A minibinder against an actinomycete EthD domain

The binder covers a mostly helical surface of an EthD domain-containing protein from Actinomycetes. Acidic and basic side chains lie there among aliphatic and aromatic ones, with strand and loop residues completing the site. Every structure and every effect on binding described here is computed rather than measured.

Target sequence: MARELVLLTYNVRPGVPAEEYAEFTRTVDYPVFRQNPRIQEYSNYVVTGRGRGQGEWFRHFDLMFVDDLDAFDAQGRLHFGDAVILDHAQKWRDRWGSDPETGWHSDVNITYAREIWG

Starting binder, 85 residues: SSKSLRNMGILMSFVWNMPANIDAAFEELSEMFEKLMEEGGLSLEQLSFLKKIIEFIMEKNPDKLSEEQRKALEEQVKKIEERMA

The predicted pose of the binder on its target:
Amino acid sequence: MARELVLLTYNVRPGVPAEEYAEFTRTVDYPVFRQNPRIQEYSNYVVTGRGRGQGEWFRHFDLMFVDDLDAFDAQGRLHFGDAVILDHAQKWRDRWGSDPETGWHSDVNITYAREIWG
Amino acid sequence: SSKSLRNMGILMSFVWNMPANIDAAFEELSEMFEKLMEEGGLSLEQLSFLKKIIEFIMEKNPDKLSEEQRKALEEQVKKIEERMA
Repeated sequence: MARELVLLTYNVRPGVPAEEYAEFTRTVDYPVFRQNPRIQEYSNYVVTGRGRGQGEWFRHFDLMFVDDLDAFDAQGRLHFGDAVILDHAQKWRDRWGSDPETGWHSDVNITYAREIWG
Repeated sequence: SSKSLRNMGILMSFVWNMPANIDAAFEELSEMFEKLMEEGGLSLEQLSFLKKIIEFIMEKNPDKLSEEQRKALEEQVKKIEERMA
């Protein structure tokens, strides 16, 4: 069965050491996301270089492989429980949100995809 | 479905991108909520989640919302509850 992906692309607040964000992802993000049994794999990346990708606005992205986007979407729970994800996102925004000047905390973009090998 | 995933993506965008300055973002936020409700296609679960997002905004901004803004958000919650009934 083809795997399904939630791709999160975003920036982290400028001026914060990369090691601090890495520690947050390992000790806060990962424990939260692995509580959701529909999330099969979660990994977190910083962009270290680009070939020809002019206009690529994000410096970070997360890969979140899930068992079934349609079943998850029908239940409205990609993440573990509504209260858990709301609280977690608030903690993330408070510390790492990258766009405080627009009236919005951050610039997270969410893309859904399916592996084409199936 | 692709419309259902689009709706969920919009809801999760709210979750990750929540207003930092509620006064500056309030009109846009309200218009986005109204548009989601008008376009339809939200499942009961998605409606419940939208309600929780609005309630979370009110809970986390107890002193930053004007009486008018709070009442407007409460009215949105009421409209969602009526749609779910």

The binder's first helix runs from the target's Asp70 and Asp73 past Tyr112 and sets Trp16 among the target's Phe33, His88, Ala89, Trp92 and Val108. Its second helix meets the target's Trp104, and its third covers the stretch from Asp82 to Gln90. Each mutant is made from the reference, the best design so far, and compared with it. Edited residues always belong to the binder, and the partners named for them belong to the target.

The first mutant combines L29A and I53L. Leu29 rests against Trp104, while Ile53 only grazes Leu86. The pair is strongly disfavored by the calculation, which finds no reliable placement for the binder. Both edits reshape hydrophobic side chains, so the binder's own packing may be disturbed.

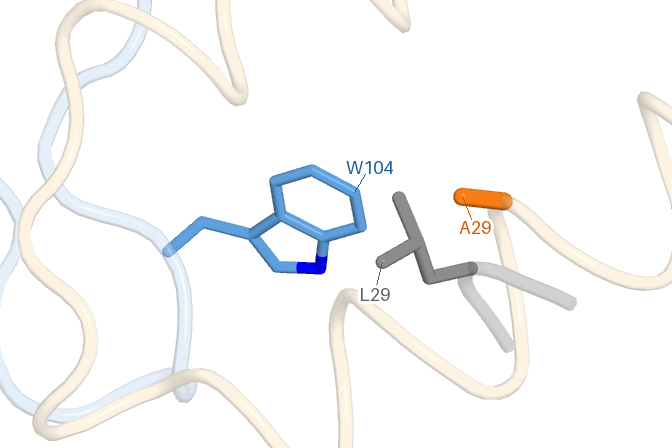
L29A laid onto the reference pose near Trp104, with the old side chain gray, the new one orange and the target blue. The close-ups each come from a single predicted structure, whose polar contacts are dashed; the text follows the consensus of the predictions, so the two can differ.

E45D and K52S shorten two side chains on the third helix. Glu45 brushes Ala74, and Lys52 lies against Asp82 in a salt bridge. This mutant ranks better and becomes the reference. Asp45 lightly meets Gln75 and Arg77, and Ser52 hydrogen-bonds to Asp82. The binder's Phe49 now reaches Leu86, and its Lys60 pairs with Asp87. Shorter side chains may let the helix seat more closely, though neither edit is tested alone.

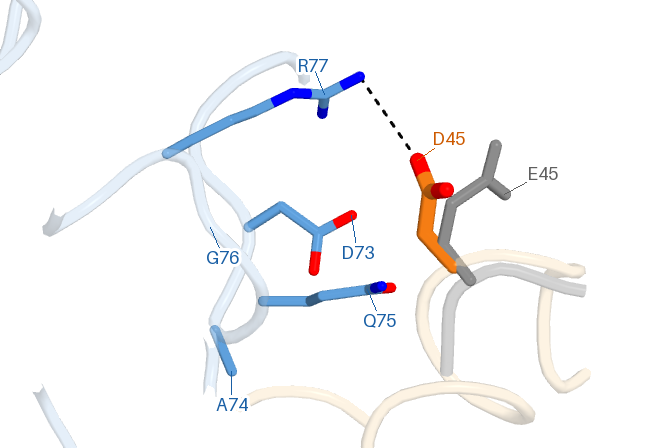
E45D beside target residues Asp73 to Arg77.

L29Y alters a residue now at the fringe of Trp104, and F49N replaces a ring lying on Asp82, Ile85 and Leu86. The mutant is predicted to bind far worse, and no dependable complex emerges. A small polar asparagine probably covers those aliphatic side chains poorly, although the tyrosine may also be responsible.

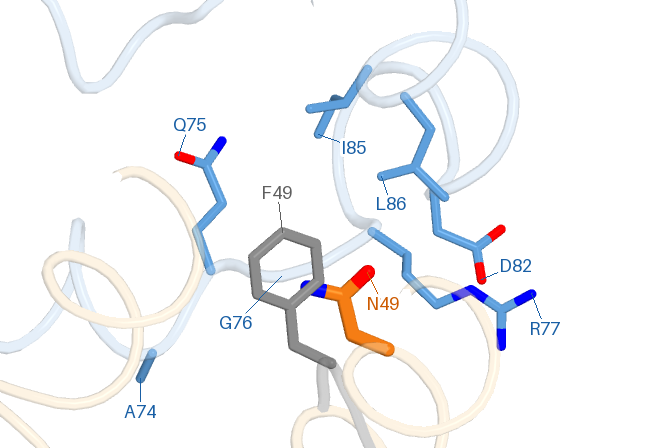
F49N with the target's Arg77, Asp82, Ile85 and Leu86.

N17I comes with A25S and L29V. Asn17 lies against Trp104, Ser106 and Val108, hydrogen-bonding to Ser106 and the Val108 backbone; Ala25 skims Gly103, and Leu29 skims Trp104. Together the edits rank far worse. None of the new residues holds a steady contact, and the binder's Trp16 leaves Phe33. Isoleucine cannot make the amide's hydrogen bonds, which may loosen this end of the helix.

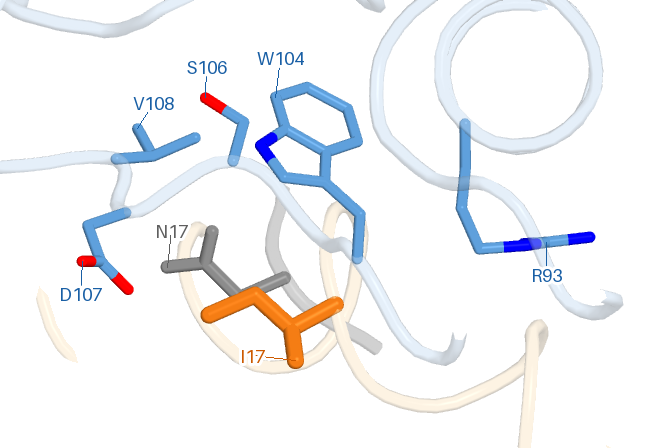
N17I near the target's Trp104, Ser106 and Val108.

N17H changes the same hydrogen-bonding amide, while F49E replaces the ring over Asp82, Ile85 and Leu86, and F56Y extends the ring on Leu86, Asp87 and Gln90. The calculation strongly disfavors the combination and leaves its binding mode uncertain. Glutamate would put a negative charge beside Asp82, one plausible cause among several.

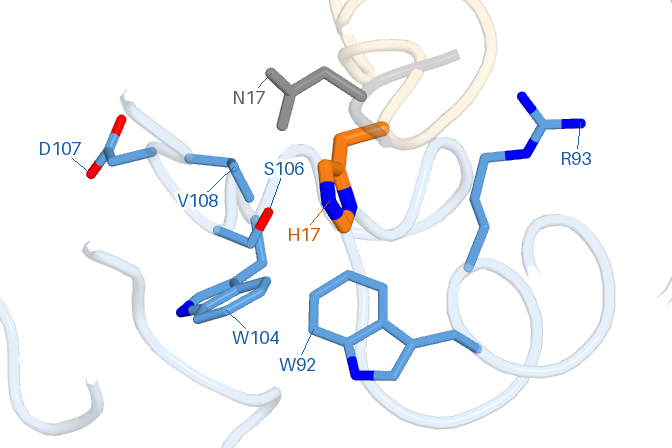
N17H near the target's Trp104, Ser106 and Val108.

P19V and A20M fall in the loop after the first helix, where Pro19 touches Gly103 and Trp104, and Ala20 touches Pro100. They are predicted to be highly deleterious. The binder shifts, bringing Val19 against Ala89 and Met20 against Ala89, Trp92, Arg93 and Val108. Its Gly9 and Val15 lose their backbone hydrogen bonds to Tyr112 and Arg93, so the new packing appears to come at the expense of the original alignment.

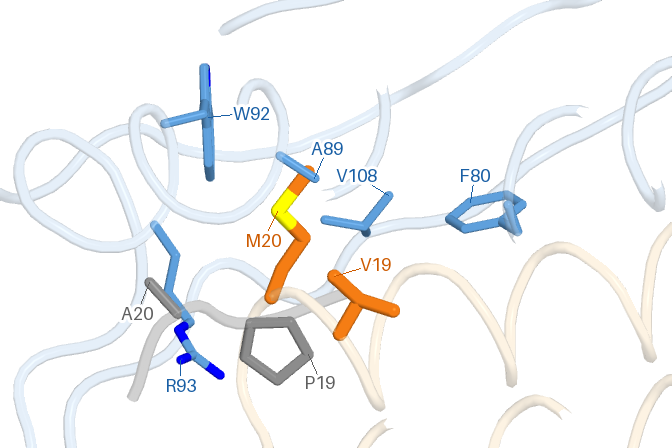
A20M and P19V, with the old binder laid onto the new pose, near the target's Ala89, Trp92, Arg93 and Val108.

V15I, M18E and S52A are made together. Val15 contacts Leu86, Met18 lies along Arg93, both bond to Arg93 through the backbone, and Ser52 hydrogen-bonds to Asp82. This mutant ranks far below the reference and has no trustworthy docked structure. Losing the serine hydroxyl and the methionine's nonpolar surface may outweigh any attraction between glutamate and arginine.

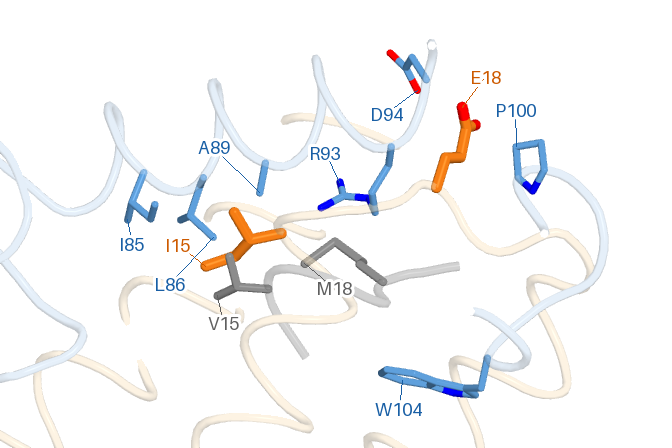
M18E and V15I laid onto the reference pose near the target's Leu86, Ala89 and Arg93.

W16I replaces the indole nestled among Phe33, His88, Ala89, Trp92 and Val108, and F49E again replaces the ring on Asp82, Ile85 and Leu86. Predicted binding is far worse, with no settled orientation. Isoleucine is probably too small for the pocket, but both aromatic contacts go at once, so their shares cannot be separated.

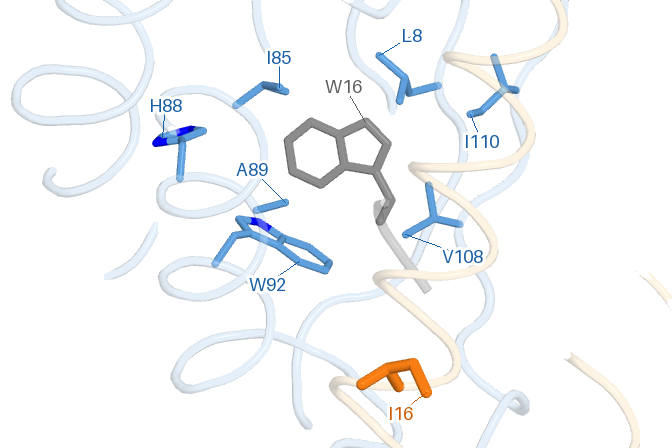
W16I laid onto the reference pose among the target's His88, Ala89, Trp92 and Val108.

M18Q changes the methionine on Arg93, and F56R the phenylalanine on Leu86, Asp87 and Gln90. The pair is heavily disfavored by the calculation, and the binder is not placed with confidence. Arginine might be expected to suit Asp87, but nonpolar cover at these sites may matter more.

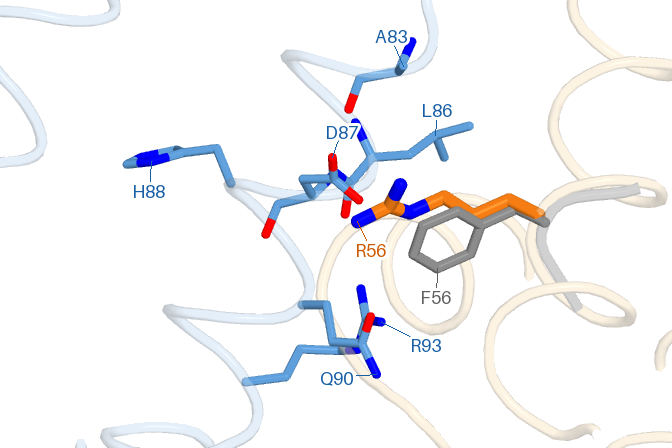
F56R laid onto the reference pose near the target's Leu86, Asp87 and Gln90.

N21L, E28K and L29T involve a loop residue with no lasting contact, a glutamate against Trp104 and a leucine just within its reach. The result ranks far worse and yields no reliable complex. These sparse contacts do not explain so large an effect.

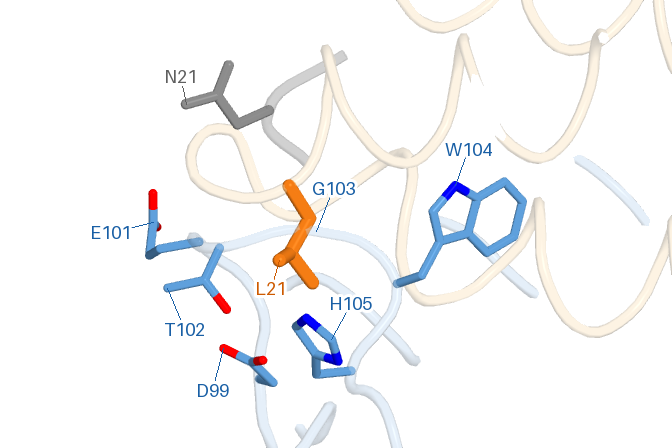
N21L laid onto the reference pose near target residues Asp99 and Glu101 to His105.

N17M, L29I and S52H replace the amide bonded to Ser106 and Val108, the leucine near Trp104 and the serine bonded to Asp82. The prediction is again strongly deleterious, with the docking unresolved. Methionine lacks asparagine's bonding groups, and histidine may fit poorly where serine sits.

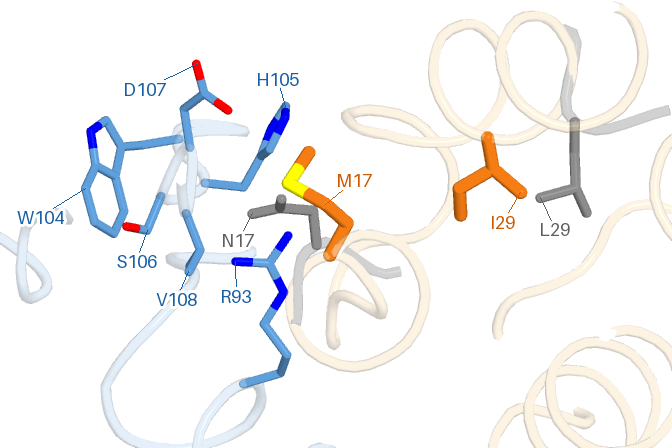
N17M and L29I near the target's Trp104, Ser106 and Val108.

M32L, S43T and R83A lie largely outside the interface: Met32 grazes Trp104, and Ser43 and Arg83 have no stable partner. The calculation favors this mutant, and all three edits pass into the reference. None of the new residues steadily touches the target. The binder's Phe14 and Asn17 leave Trp104, and Asn17 gives up its bond to Ser106. The contacts do not account for the gain, which might arise within the binder's fold.

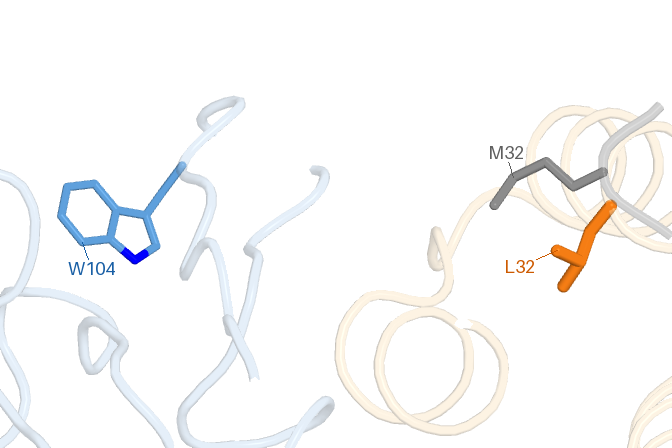
M32L and the target's Trp104.

S1K, S48R and F49R each add positive charge. Ser1 bonds to Asp70 through its backbone, Ser48 brushes Asp82, and Phe49 spans Arg77, Asp82, Ile85 and Leu86. The mutant is predicted to bind much worse. Lys1 and Arg48 find no steady partner, Arg49 only skims Gly76, and the binder's Met8 and Asp45 lose Arg77. Nearby aspartates apparently offer no compensation for the missing ring.

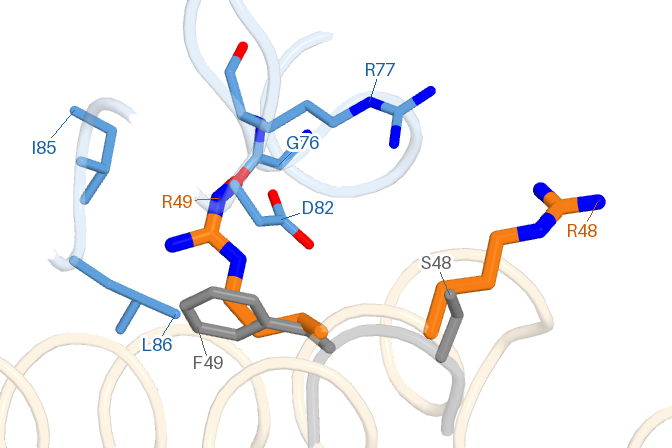
F49R and S48R near the target's Arg77, Asp82, Ile85 and Leu86.

S4A removes a hydroxyl bonded to Asp73, G9V adds bulk where the backbone bonds to Tyr112, and F56A trims the ring on Leu86, Asp87 and Gln90. This set ranks far worse, and its position on the target is uncertain. Lost bonding, crowding and lost packing could each contribute.

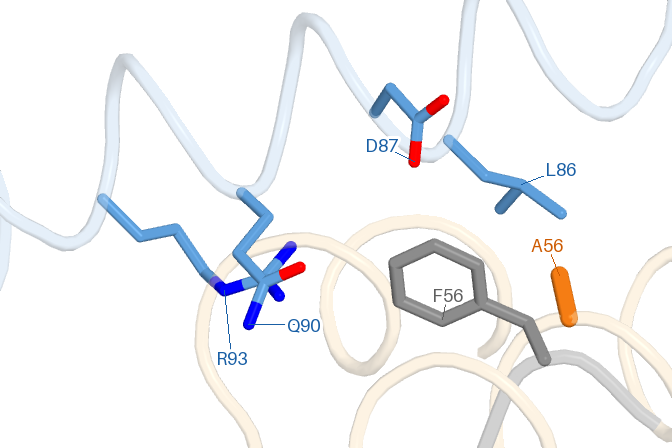
F56A laid onto the reference pose near the target's Leu86, Asp87 and Gln90.

G9R and I53E put charges at the glycine bonded to Tyr112 and the isoleucine bordering Leu86. The calculation strongly disfavors them and gives no credible complex. Arginine may obstruct the backbone's approach to the tyrosine, and glutamate may be ill suited to a largely nonpolar setting.

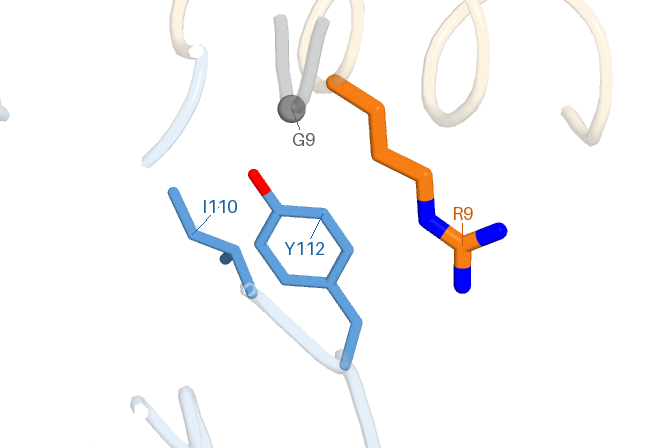
G9R laid onto the reference pose near the target's Ile110 and Tyr112.

S13E, V15L and D45P come next. Ser13 lightly touches Val108 and Ile110, Val15 contacts Leu86 and bonds to Arg93, and the Asp45 backbone bonds to Arg77. The effect is predicted to be about neutral, and the reference stays. Glu13 meets Asn109 and bonds to the Ile110 backbone, Leu15 adds Ala89, and Pro45 adds Gln75. However, the binder's Ser1 loses Asp70, and its Phe56 and Lys60 lose Asp87, so gains and losses may cancel.

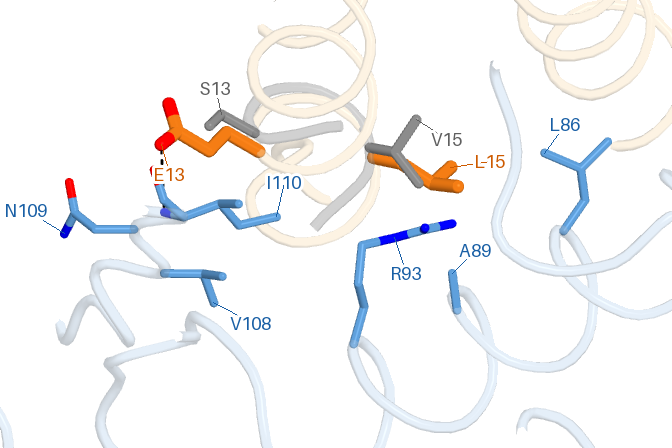
V15L and S13E near the target's Leu86, Ala89, Asn109 and Ile110.

G9A adds a methyl group beside Tyr112, while V15A shortens the side chain on Leu86. These small changes are predicted to be severely deleterious, leaving no convincing bound arrangement. As with valine and arginine, position 9 may simply lack room, although reduced packing at position 15 could also be the cause.

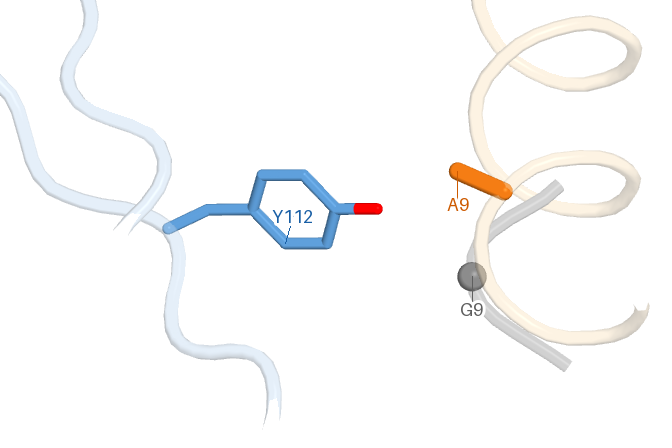
G9A beside the target's Tyr112.

M8Q changes a methionine lying on Asp73 and Arg77, and F56V the ring on Leu86, Asp87 and Gln90. The mutant ranks worse and is set aside. Gln8 keeps only Asp73 and Val56 only Leu86, while the binder's Ile53 settles against Leu86. Aliphatic packing seems to replace the ring only in part.

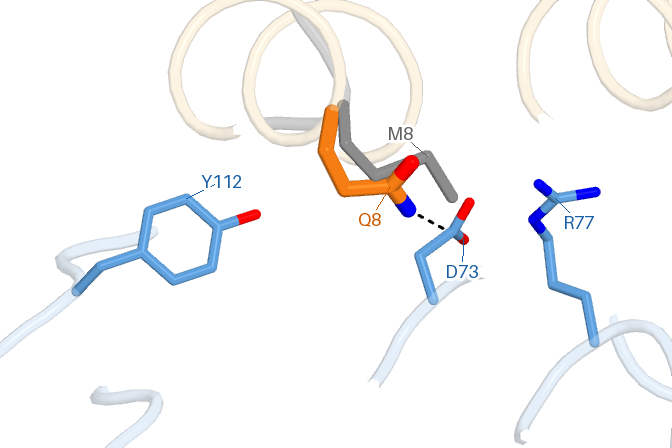
M8Q near the target's Asp73, Arg77 and Tyr112.

The best design carries M32L, S43T, E45D, K52S and R83A. It ranks far better than the start, and its interface is predicted with confidence.

Final binder: SSKSLRNMGILMSFVWNMPANIDAAFEELSELFEKLMEEGGLTLDQLSFLKSIIEFIMEKNPDKLSEEQRKALEEQVKKIEEAMA

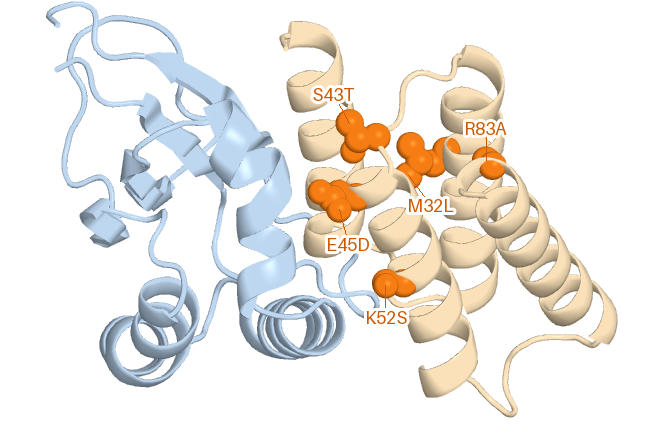
The final complex, with the target pale blue, the binder pale orange and the side chains that differ from the start as orange spheres.

The predictions favor a binder with Trp16 in the target's pocket around Phe33, Ala89 and Trp92, Phe49 over Ile85 and Leu86, and Phe56 over Leu86 and Gln90. They favor glycine at binder position 9 against Tyr112, valine or possibly leucine at 15 against Leu86, and methionines at 8 and 18 along Arg77 and Arg93. The preferred design adds polar links from its Ser4 and Gln46 to Asp73, Asn17 to the Val108 backbone, Ser52 to Asp82 and Lys60 to Asp87, and does without packing on the target's Trp104.

The calculation disfavors mutants that shrink or charge the aromatic residues, add a side chain at position 9, or replace the binder's Asn17, Leu29 or Pro19–Ala20 pair. Because every mutant combines edits, these preferences are inferences about each position rather than isolated effects.